The target is the bacterial zinc chelation protein SecC: MGVAKLGTKRRPAVVRVRTEERAMEILDLCNEHGIQVIIGIEPDEQENISDVERILSKPAPAKAPPRVGRNDYCPCGSGKKYKKCCARLAPGA

The starting antibody Fv, numbered sequentially along each chain, was: VH: QVQLVQSGAEVKKPGASVKVSCKAFGYDFTSYHLHWVRQAPGQGLEWVGWIRPKNGKTNYAQKFQGRVTMTRDTSISTAYMELSRLRSDDTAVYYCARLPFTGSSSNIWGQGTMVTVSS VL: DIQMTQSPSSVSASVGDRVTIACRASESVIFLLNWYQQRPGKAPQLLIYAISKLASGVPSRFSGSGSGTDFTLTINSLQPEDFATYYCQQNFSFPFTFGGGTKLEIK

Predicted structure:
């Protein structure tokens, strides 16, 4: 069986932005393209939307960049790093 | 004060349409999705869909696709939900709401609009 | 659609009791699980979001826990104002869906 496609319920895109307004923009974009996304809002962290950028681009065959890193703050807003929080709950993780 | 204020109760016959309004106060109307949720008498909550006031895009629950139309007028910070071809099981209180978005805690509800469909 | 199942459908309890309410999702909602309180004749109000985070102004006697598909709302030391109907809701995937509700009644 093949690997779950990024941007689906089994493998959602995971991104981080700084503001709620930016989060709405990313959600709008994802909805337009049928992308399942989890968006963290972290005012003090650099934006990382690479999962969405990869889905929307047609790169040369190469390994995909890592999603939100395990040591990044979790998108849920718990204040915990992703590896100690929602990475344990993600489908197919 | 942040609030959502809805239009008054409606009584309709089967086959008619109803249009409920929802006016936003105290926040930037275009910065958040606006959801519609209904509740039949004595029953649970049912999500109808959302509208994105910034661009007018919508997402409807499949059950309502083809019968519901959500619109807005950003100049008066007002959203609308129109439900057509009404039937008796559309009798419910209809709420507009800002609901939690991803991991945020958004929580603003209108007071609800009772729509009664009876012959 | 992701189906949300709550149990029990009603609970009878006394002031001071500890009450737990269960919610099960038909597929993983990750952490995107919320709880609402609805008093009779009123709109629902957010109680807990992201499984366990208390909404603004919610007393600490409320707590949420769980993971993936199985979630619990706990009310410690029940107060008179807590007699209401409680709903879980997933906001992971459209359509957003609610559990069937749990009515908490005074014994």
């Amino acid at each position: 069986m093949g690997v779950a496609k990024l941007g689906t319920k089994r493998r959602p895109a995971v991104v981080r932005v700084r503001t709620e307004e930016r989060a709405m923009e990313i959600l709008d974009l994802c909805n337009e393209h049928g992308i399942q996304v989890i968006i963290g809002i972290e005012p003090d962290e650099q934006e990382n939307i690479s999962d969405v950028e990869r889905i929307l681009s047609k790169p040369a065959p190469a390994k995909a960049p890592p999603r939100v890193g395990r040591n990044d703050y979790c998108p849920c807003g718990s204040g915990k790093k992703y590896k100690k929080c929602c990475a344990r709950l993600a489908p197919g993780a | 004060q942040v609030q959502l204020v809805q239009s008054g109760a409606e009584v309709k016959k089967p086959g008619a349409s109803v249009k409920v309004s929802c006016k936003a106060f105290g926040y930037d109307f275009t910065s958040y999705h606006l959801h519609w949720v209904r509740q039949a008498p004595g029953q649970g909550l049912e999500w109808v869909g959302w509208i994105r006031p910034k661009n007018g895009k919508t997402n409807y629950a499949q059950k309502f696709q083809g019968r519901v139309t959500m619109t807005r007028d950003t100049s008066i910070s007002t959203a609308y939900m129109e439900l057509s071809r009404l039937r008796s099981d559309d009798t419910a209180v209809y709420y507009c709401a800002r609901l939690p978005f991803t991991g945020s805690s958004s929580n603003i509800w209108g007071q609800g609009t009772m729509v009664t469909v009876s012959s | 659609d992701i189906q949300m199942t709550q149990s029990p459908s009603s609970v009878s309890a006394s002031v001071g009791d500890r009450v737990t309410i269960a919610c099960r999702a038909s597929e993983s909602v990750i952490f995107l699980l919320n709880w609402y309180q609805q008093r009779p004749g009123k709109a629902p109000q957010l109680l807990i979001y992201a499984i366990s985070k208390l909404a603004s102004g919610v007393p600490s006697r409320f707590s949420g826990s769980g993971s993936g598909t199985d979630f619990t709302l706990t009310i410690n030391s029940l107060q008179p104002e807590d007699f209401a109907t409680y709903y879980c809701q997933q906001n992971f995937s459209f359509p957003f869906t609610f559990g069937g509700g749990t009515k908490l009644e005074i014994k």

All structures and binding effects described here were computed, not measured.

## Mutant 1: position 50 in both chains

Heavy W50Y with light A50S increased predicted affinity greatly. Heavy Trp50 had only grazed target Asn31, whereas the smaller tyrosine hydrogen-bonded to target Asp28. Nearby, heavy Arg52 gained a salt bridge to target Glu25. Light Ser50 made no steady contact, so the heavy change seems the likelier cause, though neither was tested alone. This mutant became the parent.

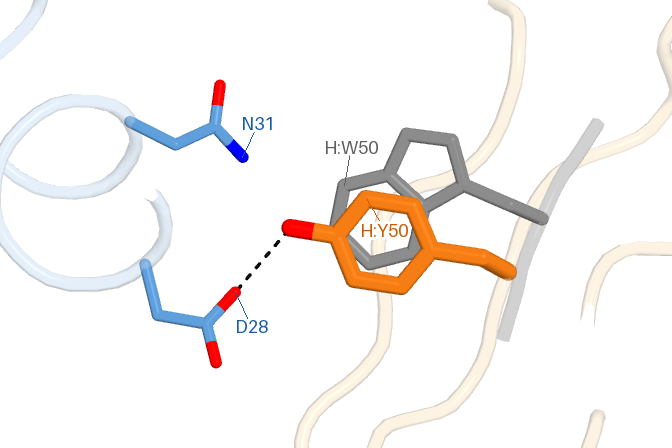
Heavy W50Y is shown beside target Asp28 and Asn31, with the old side chain gray, the new one orange and target residues blue. Dashes in these pictures mark polar contacts in a single prediction; the text goes by what most predictions agree on, which may be fewer bonds.

## Mutant 2: light 94

The calculation disfavored light F94V. The phenylalanine had rested against Leu27 on the target's helix, while valine only brushed target Asn31. The shorter side chain probably left that hydrophobic spot uncovered, and the parent was kept.

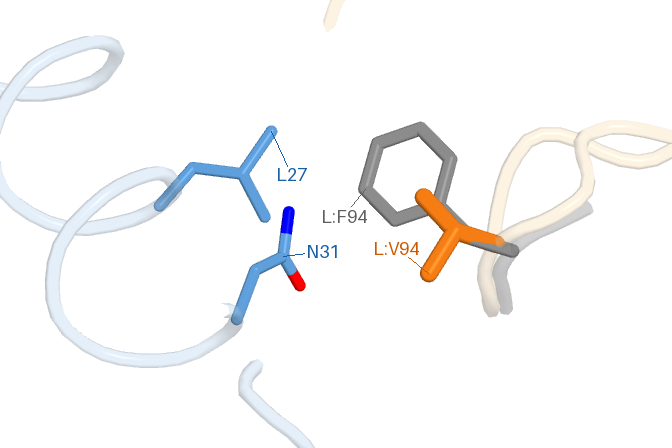
Light F94V is shown with target Leu27 and Asn31.

## Mutant 3: heavy 33 and light 31

With heavy H33Y and light F31L, predicted affinity decreased. Heavy Tyr33 kept the histidine's contacts with target Met24 and Asp28 and added a hydrogen bond to Asn31. Light Leu31, however, lost the phenylalanine's packing against target Ile38, Pro75, Cys76 and Cys86. The binder also shifted, and heavy Tyr50 lost its bond to target Asp28. Either change could have been responsible.

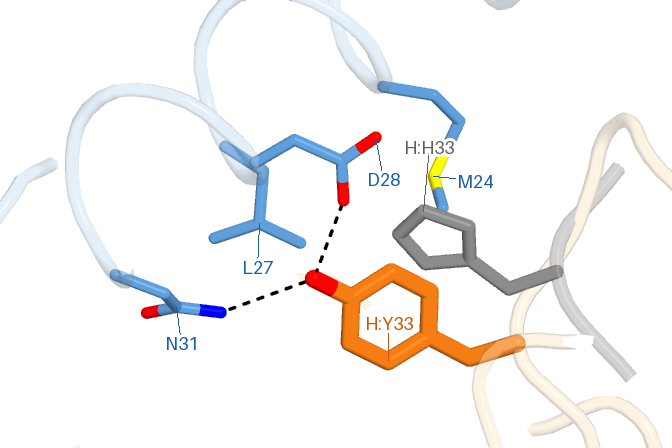
Heavy H33Y is shown with target Met24, Leu27, Asp28 and Asn31.

## Mutant 4: three tyrosines

Heavy H33Y combined with light E27Y and I30Y was favored by the calculation. Light Tyr27 traded the glutamate's salt bridge to target Lys9 for packing against Lys9 and Pro91. Light Tyr30 kept most of the isoleucine's contacts and reached target Pro12 and Pro91, plausibly because aromatic rings sit well against prolines. Heavy Tyr33 again hydrogen-bonded to target Asp28 and Asn31. All three changes passed into the new parent.

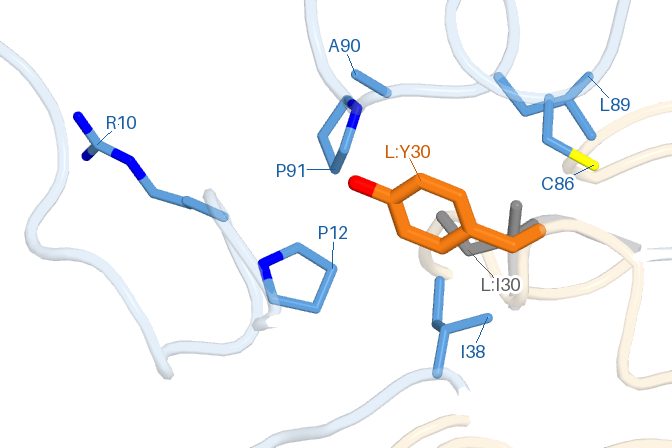
Light I30Y is shown among target residues including Pro12, Ile38 and Pro91.

## Mutant 5: heavy 33, light 30 and 92

Predicted affinity fell sharply with heavy Y33N, light Y30I and light F92K. Light Phe92 had lain against target Lys9, Pro12, Gln36 and Ile38, a patch it partly shared with light Tyr30. Neither replacement held a steady contact, and the antibody adopted a different pose, with heavy Asn33 at target Glu20. Removing both light-chain rings may have cost it an anchor.

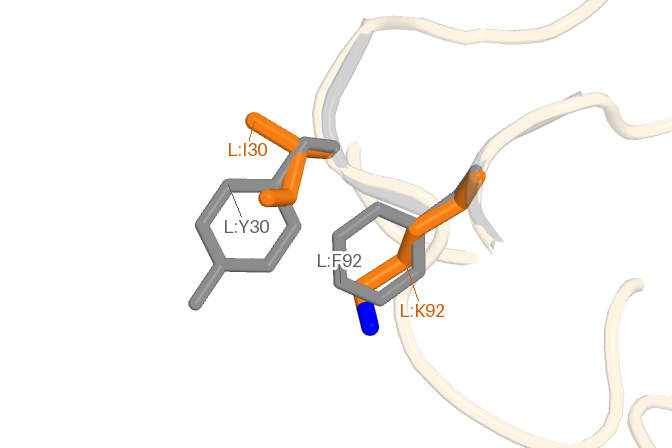
Light Y30I and F92K are shown with the old binder laid onto the new pose.

## Mutant 6: heavy 33 alone

Heavy Y33H, a return to histidine, increased predicted affinity. His33 still touched target Met24 but lacked the tyrosine's hydrogen bonds to Asp28 and Asn31. The pose shifted, and heavy Arg52 gained a salt bridge to target Glu21 and packing against Met24. The smaller ring may have let its neighbors settle better on the helix. This also suggests that the light-chain tyrosines drove the gain in mutant 4. They were carried forward with heavy His33 as the new parent.

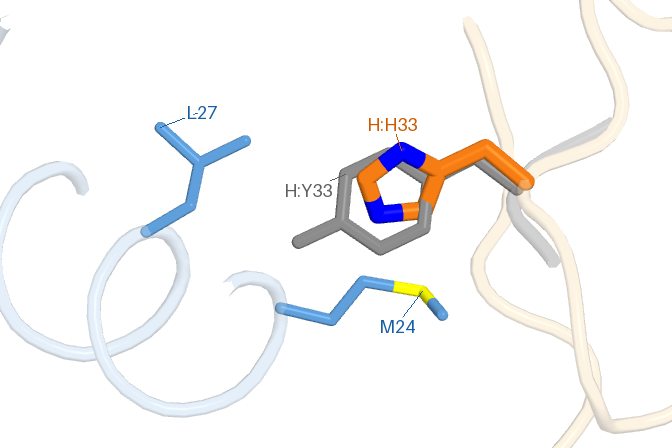
Heavy Y33H is shown near target Met24 and Leu27, with the old binder laid onto the new pose.

## Mutant 7: heavy 50 and light 92

Heavy Y50L with light F92N was strongly disfavored by the calculation. In the parent, heavy Tyr50 hydrogen-bonded to target Asn31, and light Phe92 covered the patch around target Pro12 and Ile38. The mutant could not be placed reliably on the target, so it offered no contacts to explain the loss.

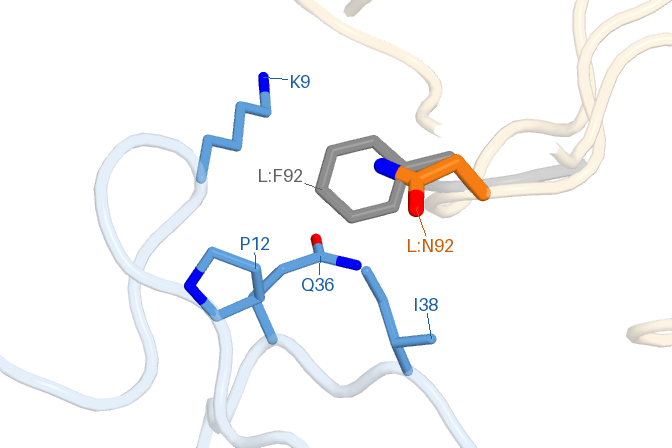
Light F92N is laid onto the parent's pose beside target Lys9, Pro12, Gln36 and Ile38.

## Mutant 8: heavy 52 and 101

Heavy R52H and F101M left predicted affinity about the same. His52 gave up the arginine's salt bridges to target Glu21 and Asp28 but hydrogen-bonded to Asp28 and packed along the helix. Met101 kept the phenylalanine's contacts with target Met24 and Leu27 while losing Glu20 and Ala23. Heavy His33 also gained contacts, so gains and losses may have balanced. The parent stayed.

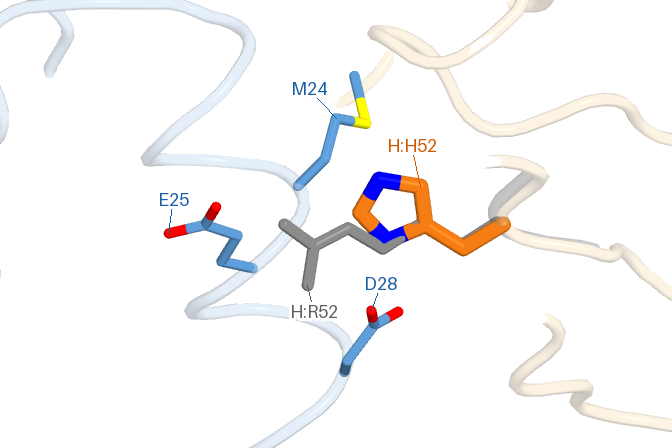
Heavy R52H is shown near target Met24, Glu25 and Asp28, with the old binder laid onto the new pose.

## Mutant 9: light 31 alone

The calculation was essentially indifferent to light F31R. In this parent, Phe31 touched only target Ile38, and arginine found no lasting partner. Light Tyr30 and Phe92 also covered that isoleucine, which may have made the ring dispensable. The change was not kept.

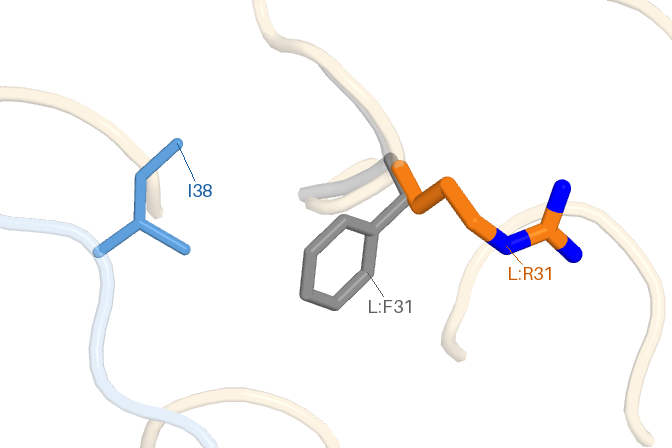
Light F31R is shown beside target Ile38.

## Mutant 10: heavy 32 and 102, light 27

Predicted affinity hardly moved with heavy Y32A, heavy T102I and light Y27L. Heavy Ala32 lost the tyrosine's contact with target Glu20, while heavy Ile102 extended the threonine's packing on target Ile39 to Ile41. Light Leu27 still lay against target Lys9 and Arg10, though without the hydrogen bond to the Arg10 backbone. Added hydrophobic contact perhaps offset the losses, and the parent was retained.

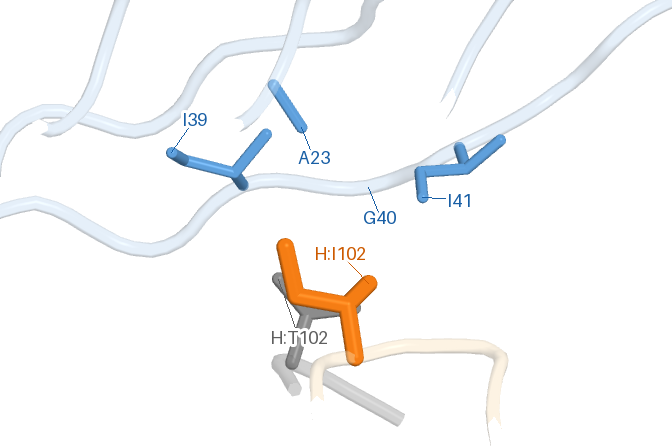
Heavy T102I is shown with target Ala23, Ile39, Gly40 and Ile41.

## Mutant 11: heavy 52, light 32 and 92

Heavy R52N with light L32K and F92L caused a large decrease in predicted affinity. Heavy Asn52 hydrogen-bonded to target Asp28 but could not form salt bridges. Light Leu92 held on to target Gln36 and lost Lys9, Pro12 and Ile38. Light Lys32 made no steady contact where leucine had grazed target Ile38. Since mutant 8 tolerated losing the arginine, the light changes are plausible causes, but none was isolated.

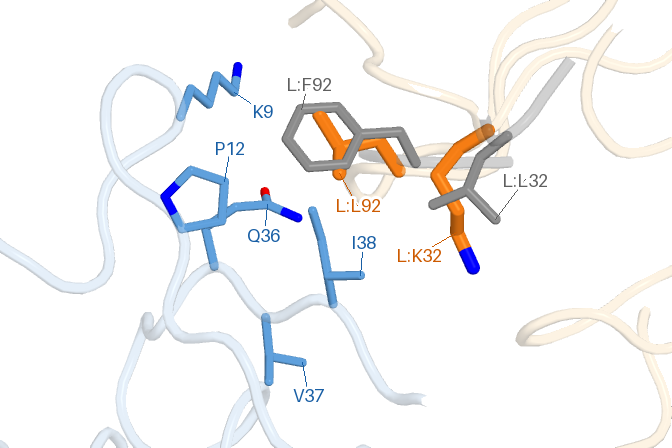
Light F92L and L32K are shown with target Lys9, Pro12, Gln36, Val37 and Ile38.

## Mutant 12: heavy 59 and 101, light 94

The calculation heavily disfavored heavy N59D and F101D with light F94L. Heavy Phe101 had covered target Ala23, Met24 and Leu27, with light Phe94 also on Leu27, while heavy Asn59 scarcely reached the target. No reliable pose emerged for the mutant. Aspartates would be expected to suit this partly hydrophobic, acidic helix poorly, though that remains an inference.

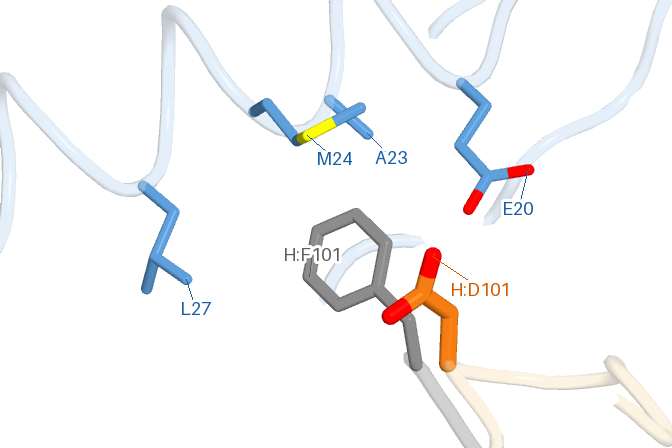
Heavy F101D is laid onto the parent's pose beside target Glu20, Ala23, Met24 and Leu27.

## Mutant 13: heavy 57 and light 93

Pairing heavy K57H with light S93R decreased predicted affinity steeply. Heavy Lys57 had formed a salt bridge with target Glu32 and leaned on Asp28, whereas histidine only skimmed Asp28. Heavy Arg52 also lost its bridge to target Glu21. Light Arg93 kept the serine's hydrogen bond to target Gln36 and added packing, but brought positive charge near target Lys9. Poorer charge pairing at either site could explain the result.

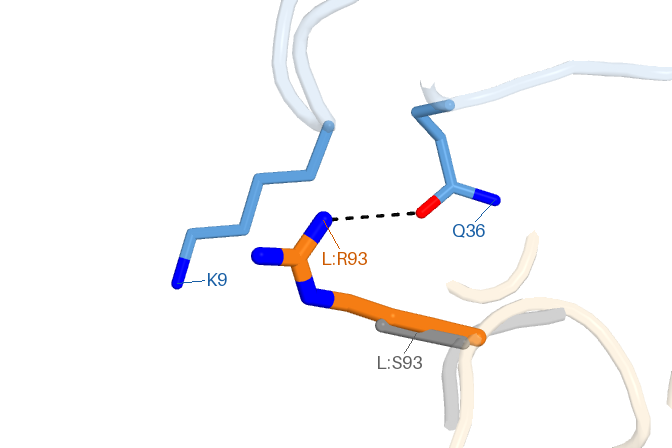
Light S93R is shown near target Lys9 and Gln36, with the old binder laid onto the new pose.

## Mutant 14: heavy 101, light 27 and 30

Heavy F101R with light Y27N and Y30H was disfavored by the calculation. Heavy Arg101 formed a salt bridge with target Glu20 and touched Ile41, but left Ala23, Met24 and Leu27. Light Asn27 lost the tyrosine's hold on target Lys9 and Arg10, while light His30 preserved the contacts with target Pro12 and Ile38. The new charge pair apparently did not repay the lost packing.

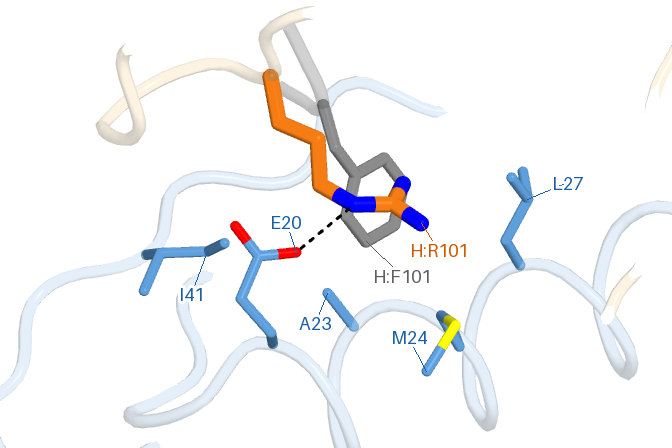
Heavy F101R is shown near target Glu20, Met24, Leu27 and Ile41, with the old binder laid onto the new pose.

## Mutant 15: heavy 33 and light 93

Predicted affinity dropped far below the parent's with heavy H33V and light S93L. Heavy Val33 touched target Met24 as histidine had. Light Leu93 packed against target Lys9 and Gln36 but lost the serine's hydrogen bond to Gln36. Elsewhere, the bridge from heavy Arg52 to target Glu21 disappeared. These modest differences do not fully explain so large a drop.

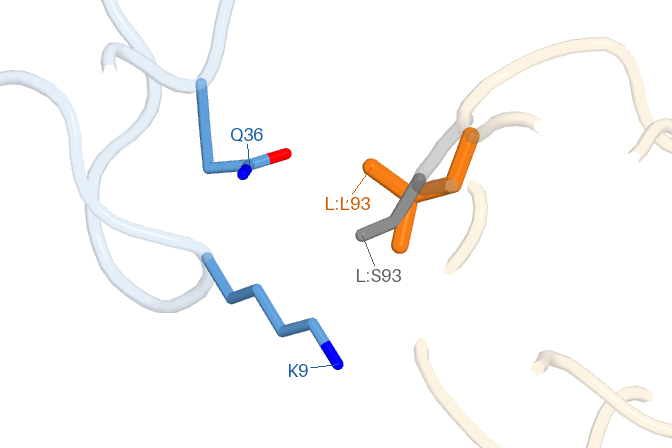
Light S93L is shown with target Lys9 and Gln36.

## What the target wants

The best design overall was mutant 6, strongly favored by the calculation over the start and carrying heavy W50Y with light E27Y, I30Y and A50S: VH: QVQLVQSGAEVKKPGASVKVSCKAFGYDFTSYHLHWVRQAPGQGLEWVGYIRPKNGKTNYAQKFQGRVTMTRDTSISTAYMELSRLRSDDTAVYYCARLPFTGSSSNIWGQGTMVTVSS VL: DIQMTQSPSSVSASVGDRVTIACRASYSVYFLLNWYQQRPGKAPQLLIYSISKLASGVPSRFSGSGSGTDFTLTINSLQPEDFATYYCQQNFSFPFTFGGGTKLEIK

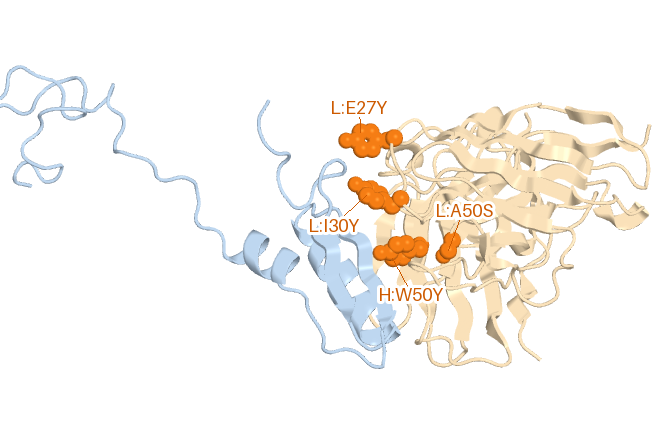
The final complex is shown with the target pale blue, the binder pale orange and side chains that differ from the start as orange spheres.

Along the target's helix, the predictions favored hydrophobic cover for Met24 and Leu27, supplied by heavy Phe101 and light Phe94. Methionine at heavy 101 was tolerated in one combination. Around that core, the preferred design met target Glu21, Asp28 and Glu32 with positive charges at heavy 52, 54 and 57, and placed a hydrogen-bonding tyrosine at heavy 50. Histidine was favored over tyrosine at heavy 33.

On the target patch formed by Lys9, Pro12, Gln36 and Ile38, the predictions favored aromatic rings at light 27, 30 and 92, with a small, polar serine at light 93. Every mutant that replaced light Phe92 or Ser93 fared far worse, although each carried other changes. Light 31 was more forgiving, as were heavy Ala32, heavy Ile102 and light Leu27 when introduced together.

The predictions argued against shrinking light Phe92 or Phe94, putting a charge at heavy 101, or giving up the salt bridge from heavy Lys57. Of these cautions, only the one for light 94 rests on a change tested alone.